A methionine on a helical stretch is the most distinctive residue of this site, offering a flexible, nonpolar side chain on an otherwise largely polar and charged surface. It belongs to a DUF1059 domain-containing protein from a Patescibacteria bacterium, the target of a 94-residue minibinder.

Target sequence: MKVIYCRSFGLDCNAKMKGRTIEDAVNAAINHGVSMHGQVLKDLQTPEKREEIASKAVDEPDDLRPNV

Starting binder: SAKEAVKKAKEEGATKEKIENVAKLFIGDNPEMLELVGKIANLLPPELYDSLLGYLANVLTLYEEGDKEDAEEMLSDILPAAEKYAAAKAAANS

Here is the predicted structure of the unmutated complex.
Amino acid sequence: MKVIYCRSFGLDCNAKMKGRTIEDAVNAAINHGVSMHGQVLKDLQTPEKREEIASKAVDEPDDLRPNV
Amino acid sequence: SAKEAVKKAKEEGATKEKIENVAKLFIGDNPEMLELVGKIANLLPPELYDSLLGYLANVLTLYEEGDKEDAEEMLSDILPAAEKYAAAKAAANS
């Protein structure tokens, strides 16, 4: 699971944006920032900004691991 | 798929009813998550519904793929942020 913490951007917010792919996690982060933090969508859709957001993603275990 | 349903809802004009209908298609068996969707939609102005739908596409995709606890966490985590946003907007516009 790819996870992007809202606090990674210096915001006082406990939200965690999750996705099975980095693309999904980045999309969630952009949409969260636009809807909840007044960010401008056009400013976040550039390849450079998307890569910056992606660089903050960490790997965390999935809840449904196929090992049992 | 959840991403296609969200895209269609955004093309038709994002309304609270469409947000709830899209959510119902994929989390209709989870009344707690449906309640959260409704609460968040009530807190946000309509001009933010496109972005909310975009976030929900990821939530609903995780739920559909079997990561239901992660999907629920993503949804519950933004409720405090939506409440804070709505309170700040009300104060600025009062």
């Amino acid at each position: 699971m790819k996870v992007i913490y809202c606090r990674s951007f210096g915001l006082d917010c406990n939200a965690k944006m999750k996705g099975r792919t980095i693309e999904d996690a980045v999309n969630a982060a952009i949409n969260h920032g636009v809807s909840m933090h007044g960010q401008v969508l056009k400013d976040l859709q550039t390849p450079e900004k998307r890569e910056e957001i992606a660089s903050k993603a960490v790997d965390e275990p999935d809840d449904l691991r196929p090992n049992v | 798929s959840a991403k296609e349903a969200v895209k269609k809802a955004k093309e038709e004009g994002a309304t609270k009813e469409k947000i709830e209908n899209v959510a119902k298609l994929f989390i209709g068996d989870n009344p707690e998550m449906l309640e959260l969707v409704g609460k968040i939609a009530n807190l946000l102005p309509p001009e933010l519904y496109d972005s909310l739908l975009g976030y929900l596409a990821n939530v609903l995709t995780l739920y559909e793929e079997g990561d239901k606890e992660d999907a629920e966490e993503m949804l519950s985590d933004i409720l405090p942020a939506a409440e804070k946003y709505a309170a700040a907007k009300a104060a600025a516009n009062s």

All structures and binding effects were computed rather than measured. Each variant was built on and compared with the best design so far, termed the reference, and its substitutions were kept only if it improved on that design. Residues belong to the binder unless assigned to the target.

## Variant 1

With Leu48 to Ser, Asp67 to Phe and Ala82 to Met, affinity was estimated to be close to that of the starting binder. Ser48 added a hydrogen bond to the backbone of target Ser35, and Met82 still met target Met36. In the loop, Phe67 traded a salt bridge with target Arg20 for broader packing, so gains and losses may have cancelled.

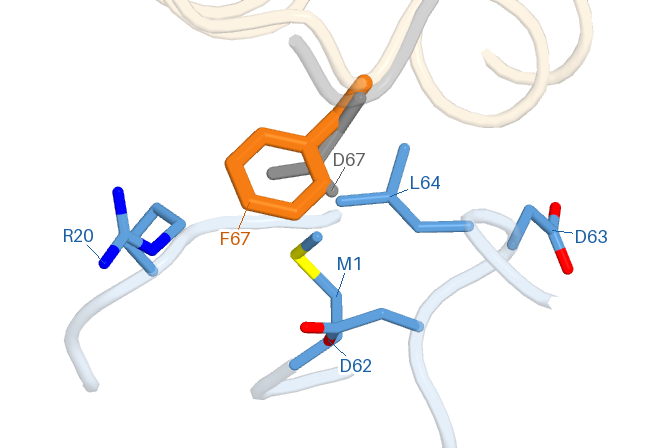
Asp67 to Phe beside target Met1, Arg20, Asp62 and Leu64, with the old side chain gray, the new one orange and target residues blue. In every panel, a dashed line is a polar contact in that particular model; the text counts only contacts that most of the models share.

## Variant 2

The variant combining Leu44 to Trp, Asp67 to Val and Asp70 to Asn looked like a large step backward in the prediction. It could not be placed reliably. Losing the aspartates' salt bridges to target Arg20 and Lys18 was one plausible cause, and crowding of target Met36 by tryptophan another.

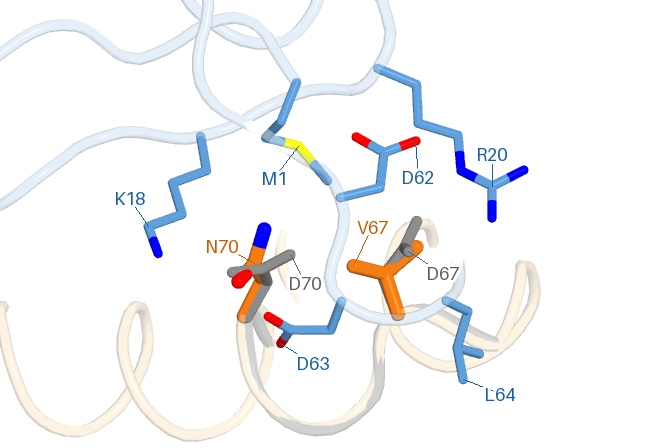
Asp70 to Asn and Asp67 to Val, overlaid on the reference pose near target Lys18 and Arg20.

## Variant 3

With Lys16 to Ala, Glu20 to Tyr and Ile78 to Met in place, the target was predicted to be engaged about as well as by the reference. The first two positions, in helix 2, made no lasting target contact, and Met78 preserved the nonpolar contact with target Met36.

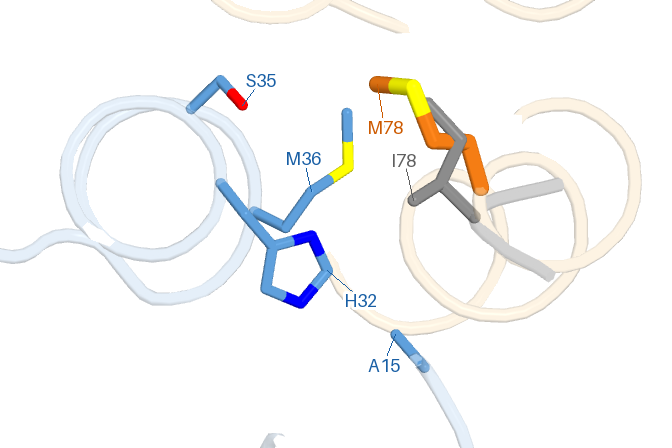
Ile78 to Met near target His32 and Met36.

## Variant 4

The variant carrying Ser51 to Ala, Glu69 to Trp and Asp77 to Asn was predicted to bind more avidly than the reference. Ala51 still lay against target Val34 and Ser35, while Asn77 only grazed target Ala15, where aspartate had packed. Trp69 replaced a negative charge near target Asp63 with a ring resting on target Asp63 and Arg65, and hydrogen-bonded to the latter's backbone. Exchanging repulsion for packing could explain the gain, although it was not isolated. This variant became the reference.

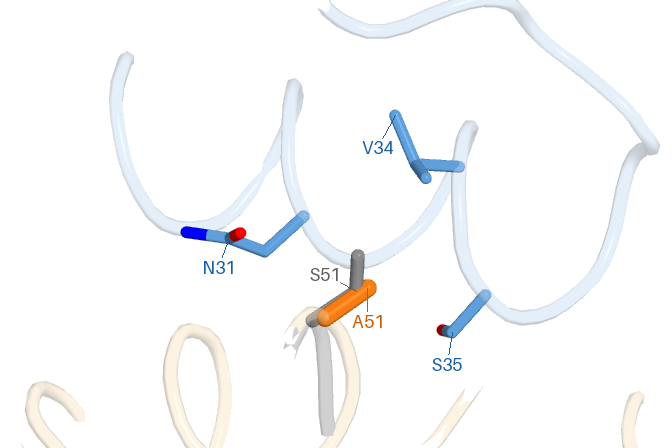
Ser51 to Ala near target Asn31, Val34 and Ser35.

## Variant 5

Modelled with Gly54 to Asn, Asn58 to Ser and Glu73 to Gln, the binder greatly underperformed the reference. Its placement was uncertain, but neutral glutamine could not have kept the salt bridges from Glu73 to target Lys16 and Lys18.

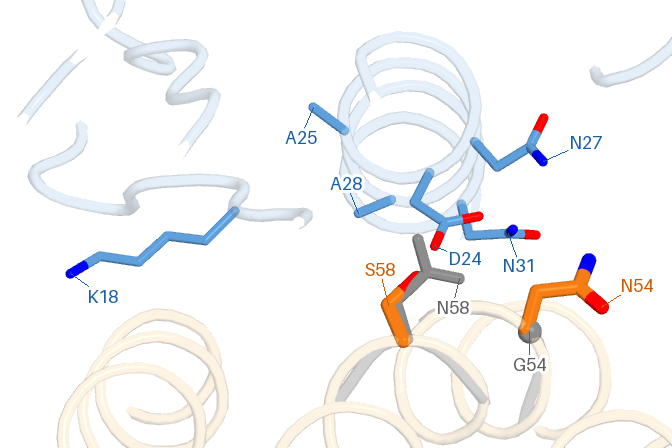
Asn58 to Ser and Gly54 to Asn, overlaid on the reference pose near target Asp24, Ala28 and Asn31.

## Variant 6

Gly54 to Thr, Lys68 to Glu and Lys84 to Asn gave a far lower estimated affinity than the reference. No dependable complex emerged. Threonine may have crowded target Asn31, and asparagine lacked the charge that paired Lys84 with target Asp12.

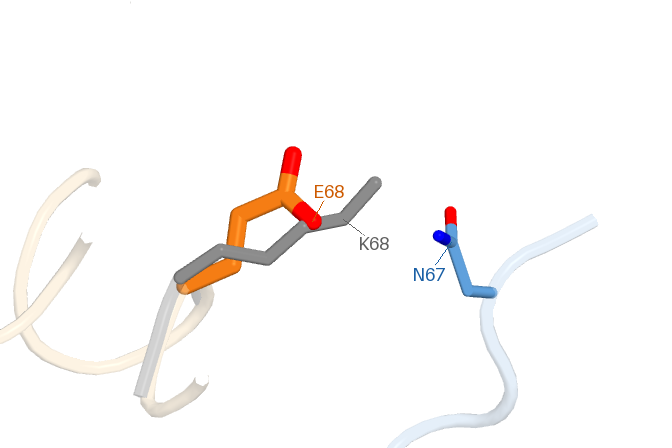
Lys68 to Glu, overlaid on the reference pose near target Asn67.

## Variant 7

Ala51 to Leu, Glu65 to Asp and Ile78 to Leu amounted to a large predicted setback. The geometry was unresolved, though Leu51 may have been too bulky beside target Val34 and Ser35, or Asp65 too short to pair with target Arg20.

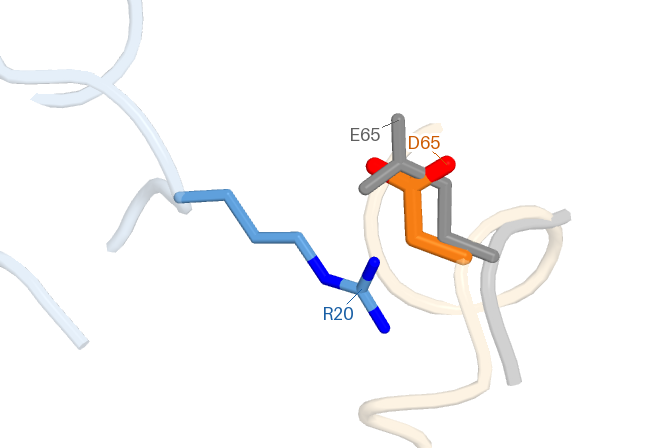
Glu65 to Asp, overlaid on the reference pose near target Arg20.

## Variant 8

With Leu52 to Asp, Lys68 to Leu and Glu73 to Trp in place, modelled engagement was far worse than for the reference. No clear binding mode appeared. The Glu73 salt bridges were forfeited, and a charge replacing Leu52, which scarcely reached the target, may have disturbed the binder's fold.

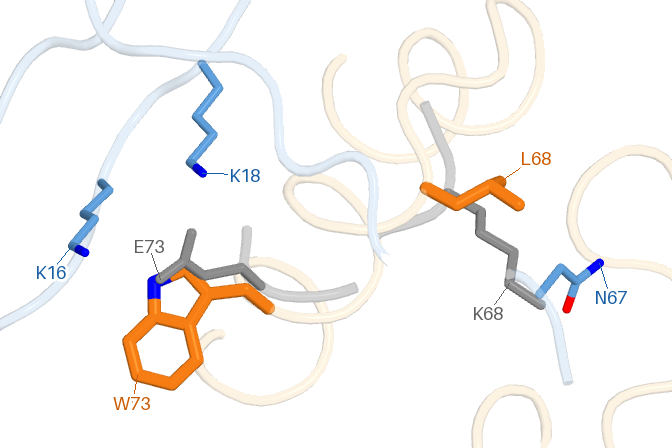
Glu73 to Trp and Lys68 to Leu, overlaid on the reference pose near target Lys16, Lys18 and Asn67.

## Variant 9

The variant with Ala51 to Glu, Ala82 to Gly and Tyr85 to Ala was expected to bind far less avidly than the reference. It had no reliable placement. Glutamate perhaps fitted poorly against target Val34, while the other substitutions removed nonpolar surface around target Met36.

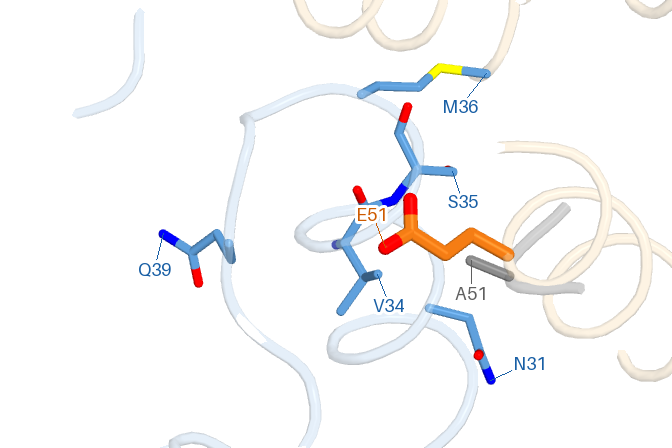
Ala51 to Glu, overlaid on the reference pose near target Val34 and Ser35.

## Variant 10

Assessed with Lys68 to Arg, Glu73 to Ser and Ala81 to Val, the binder fell far below the reference in predicted binding. New contacts could not be assigned. Serine offered the target's lysines no countercharge, and valine may have crowded target Met36.

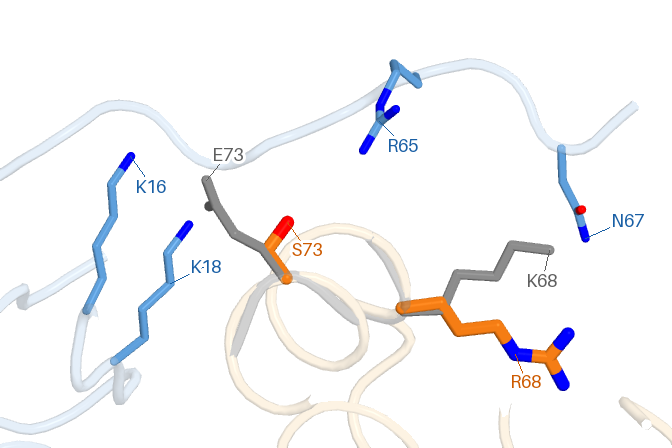
Glu73 to Ser and Lys68 to Arg, overlaid on the reference pose near target Lys16, Lys18 and Asn67.

## Variant 11

After Leu48 to Ile, Tyr55 to Phe and Thr61 to Asp, affinity was estimated to be far lower than that of the reference. The complex was poorly defined. The ring lying against target Ala28 and His32 lost its hydroxyl, and Asp61 may have repelled target Asp24.

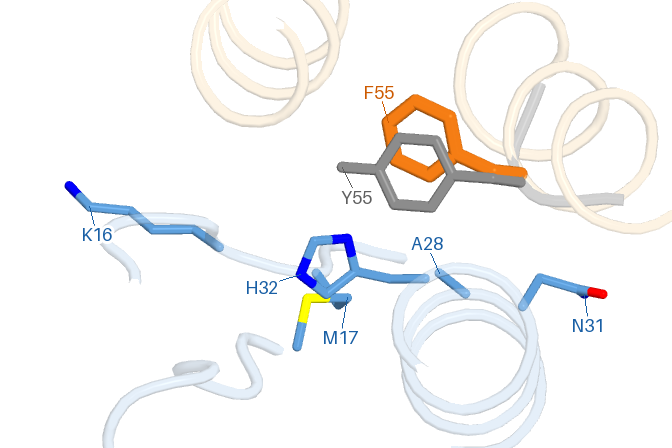
Tyr55 to Phe, overlaid on the reference pose near target Ala28 and His32.

## Variant 12

Leu48 to Tyr, Met74 to Lys and Lys84 to Ala looked, by computation, like a large step backward. No trustworthy arrangement was found. Met74 had rested on target Met17 and Lys18, where another positive charge would probably be unwelcome, and Ala84 could not pair with target Asp12.

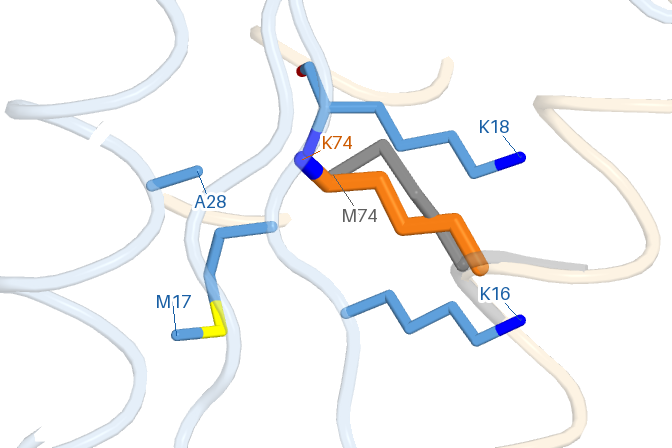
Met74 to Lys, overlaid on the reference pose near target Met17 and Lys18.

## Variant 13

With Leu44 to Ile, Lys68 to Gly and Ile78 to Val, the target was predicted to be engaged far less well than by the reference. The binder's position was unsettled. Reshaping the side chains against target Met36 may have loosened packing, and glycine may have destabilized helix 5.

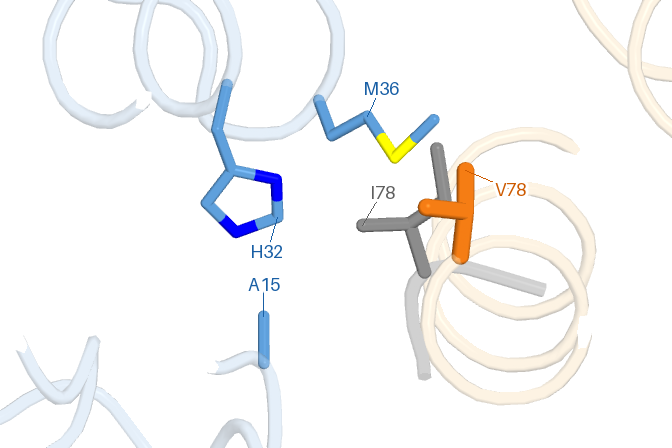
Ile78 to Val, overlaid on the reference pose near target His32 and Met36.

## Variant 14

The variant bearing Asn58 to His, Lys68 to Leu and Glu73 to Tyr was computed to bind far less avidly than the reference. Its contacts were indeterminate. The charge at position 73 was again lost, and histidine may not have fitted where Asn58 hydrogen-bonded to the backbone of target Asp24.

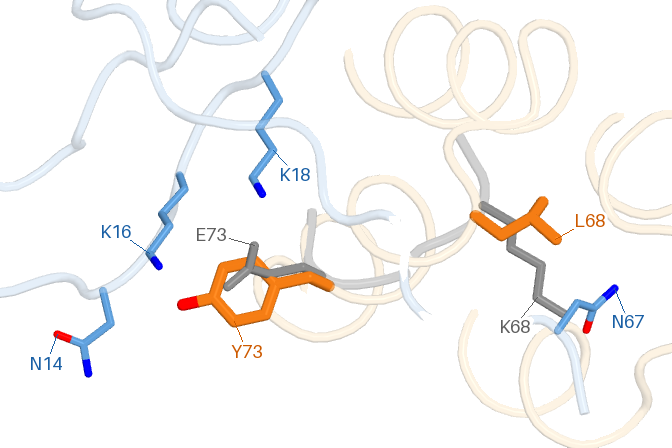
Glu73 to Tyr and Lys68 to Leu, overlaid on the reference pose near target Lys16, Lys18 and Asn67.

## Variant 15

Modelled with Tyr55 to Ile, Lys68 to Pro and Lys84 to Leu, the binder underperformed the reference by a wide margin. No convincing complex formed. Possible causes included a proline in helix 5, loss of the ring against target His32 and loss of the salt bridge to target Asp12.

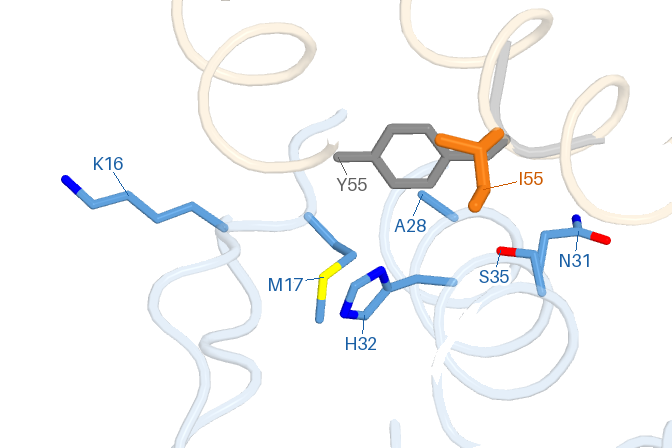
Tyr55 to Ile, overlaid on the reference pose near target Ala28 and His32.

## Variant 16

Leu44 to Gln, Glu65 to Ser and Ala81 to His left the estimated affinity far below that of the reference. Placement was doubtful. Polar side chains probably suited target Met36 poorly, and serine could not form a salt bridge with target Arg20.

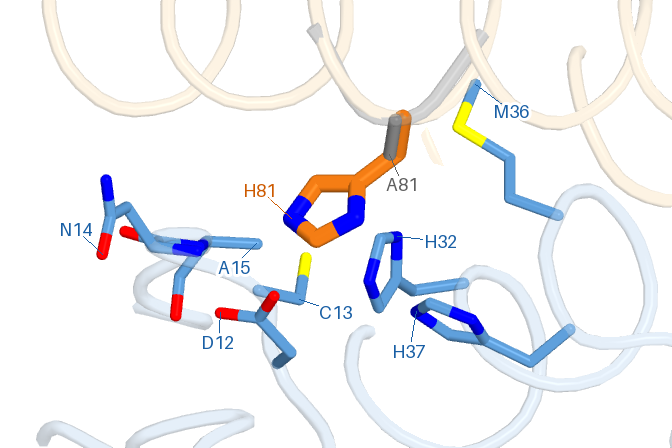
Ala81 to His, overlaid on the reference pose near target Cys13, His32 and Met36.

## Variant 17

Asn58 to Thr, Lys68 to Glu and Ile78 to Leu looked like a major loss in predicted binding. The variant could not be positioned reliably, and the earlier contacts offered little explanation. Lys68 only brushed target Asn67, yet every variant replacing it had fared badly, always alongside other substitutions.

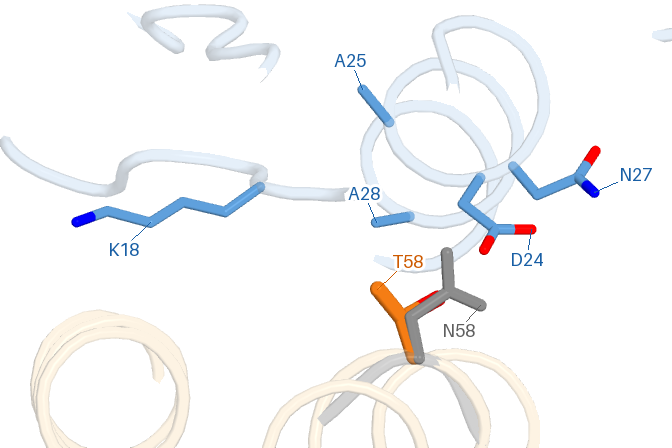
Asn58 to Thr, overlaid on the reference pose near target Asp24 and Ala28.

## Variant 18

With Asn58 to Thr, Asp67 to Glu and Ile78 to Glu in place, the target was predicted to be engaged far better than by the reference. Thr58 kept the hydrogen bond to the backbone of target Asp24, suggesting that the preceding loss involved its companion substitutions. The longer Glu67 retained the salt bridge to target Arg20 and added packing against that residue and target Asp62, despite the latter's like charge.

Glu78 still touched target Met36 but also packed against and hydrogen-bonded to target His32. Glutamate plausibly suited this position because its methylenes could meet the methionine while its carboxylate reached the histidine. No substitution could be credited alone, and all three passed into the new reference.

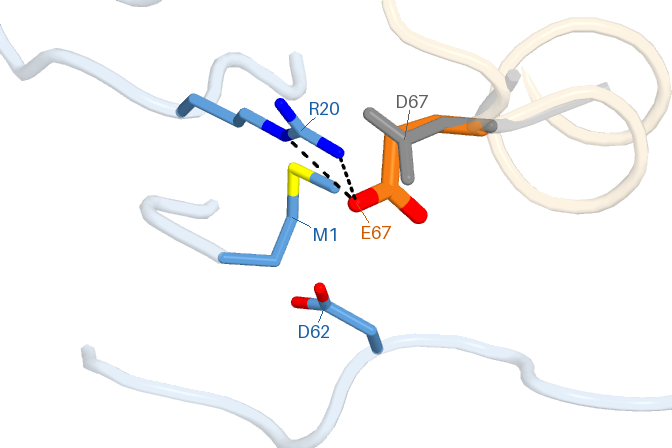
Asp67 to Glu near target Met1, Arg20 and Asp62.

## Variant 19

The variant with Ile40 to Ala, Ala81 to Gly and Ala82 to Val was expected to bind far less avidly than the reference. Its structure on the target was uncertain. All three positions had bordered target Met36. Since methionine had been tolerated at position 82, bulk alone seemed a less likely cause than lost packing or the weaker helix preference of glycine and valine.

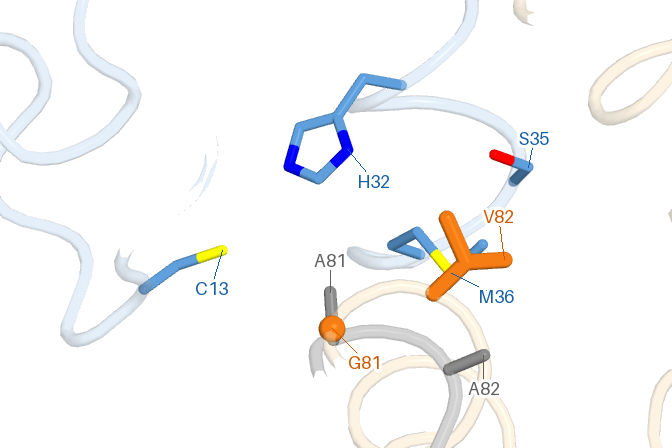
Ala81 to Gly and Ala82 to Val, overlaid on the reference pose near target His32 and Met36.

## The resulting design

The best design was variant 18, predicted to bind far better than the starting binder. It carried Ser51 to Ala, Asn58 to Thr, Asp67 to Glu, Glu69 to Trp, Asp77 to Asn and Ile78 to Glu.

Final binder: SAKEAVKKAKEEGATKEKIENVAKLFIGDNPEMLELVGKIANLLPPELYDALLGYLATVLTLYEEGEKWDAEEMLSNELPAAEKYAAAKAAANS

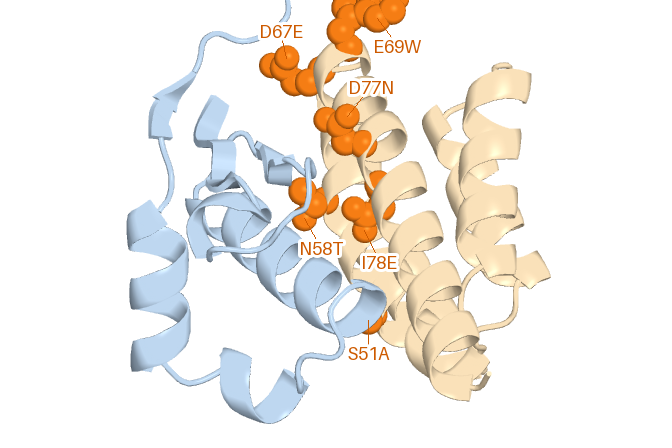
The final complex, with the target pale blue, the binder pale orange and side chains that differ from the start as orange spheres.

Because substitutions came in groups, the preferences of single positions remain inferences. Along the target's helical face, the predictions favored a largely nonpolar cradle of Leu44, Ala81, Ala82 and Tyr85 around target Met36, with Glu78 reaching target His32. On binder helix 4 they favored a small residue at 51, tyrosine at 55, and threonine or asparagine at 58 to hydrogen-bond to the backbone of target Asp24.

Elsewhere they favored tryptophan at 69 against the target loop around Arg65, methionine at 74 against target Met17, and complementary charges: acids at 70 and 73 for target Lys18 and Lys16, acids at 65 and 67 near target Arg20, and lysine at 84 for target Asp12, although phenylalanine was tolerated at 67. They disfavored combinations that neutralized Glu73, enlarged Gly54 or Ala51, placed a charge at 52 or 74, or replaced Leu44, Tyr55, Lys68, Ala81 or Lys84.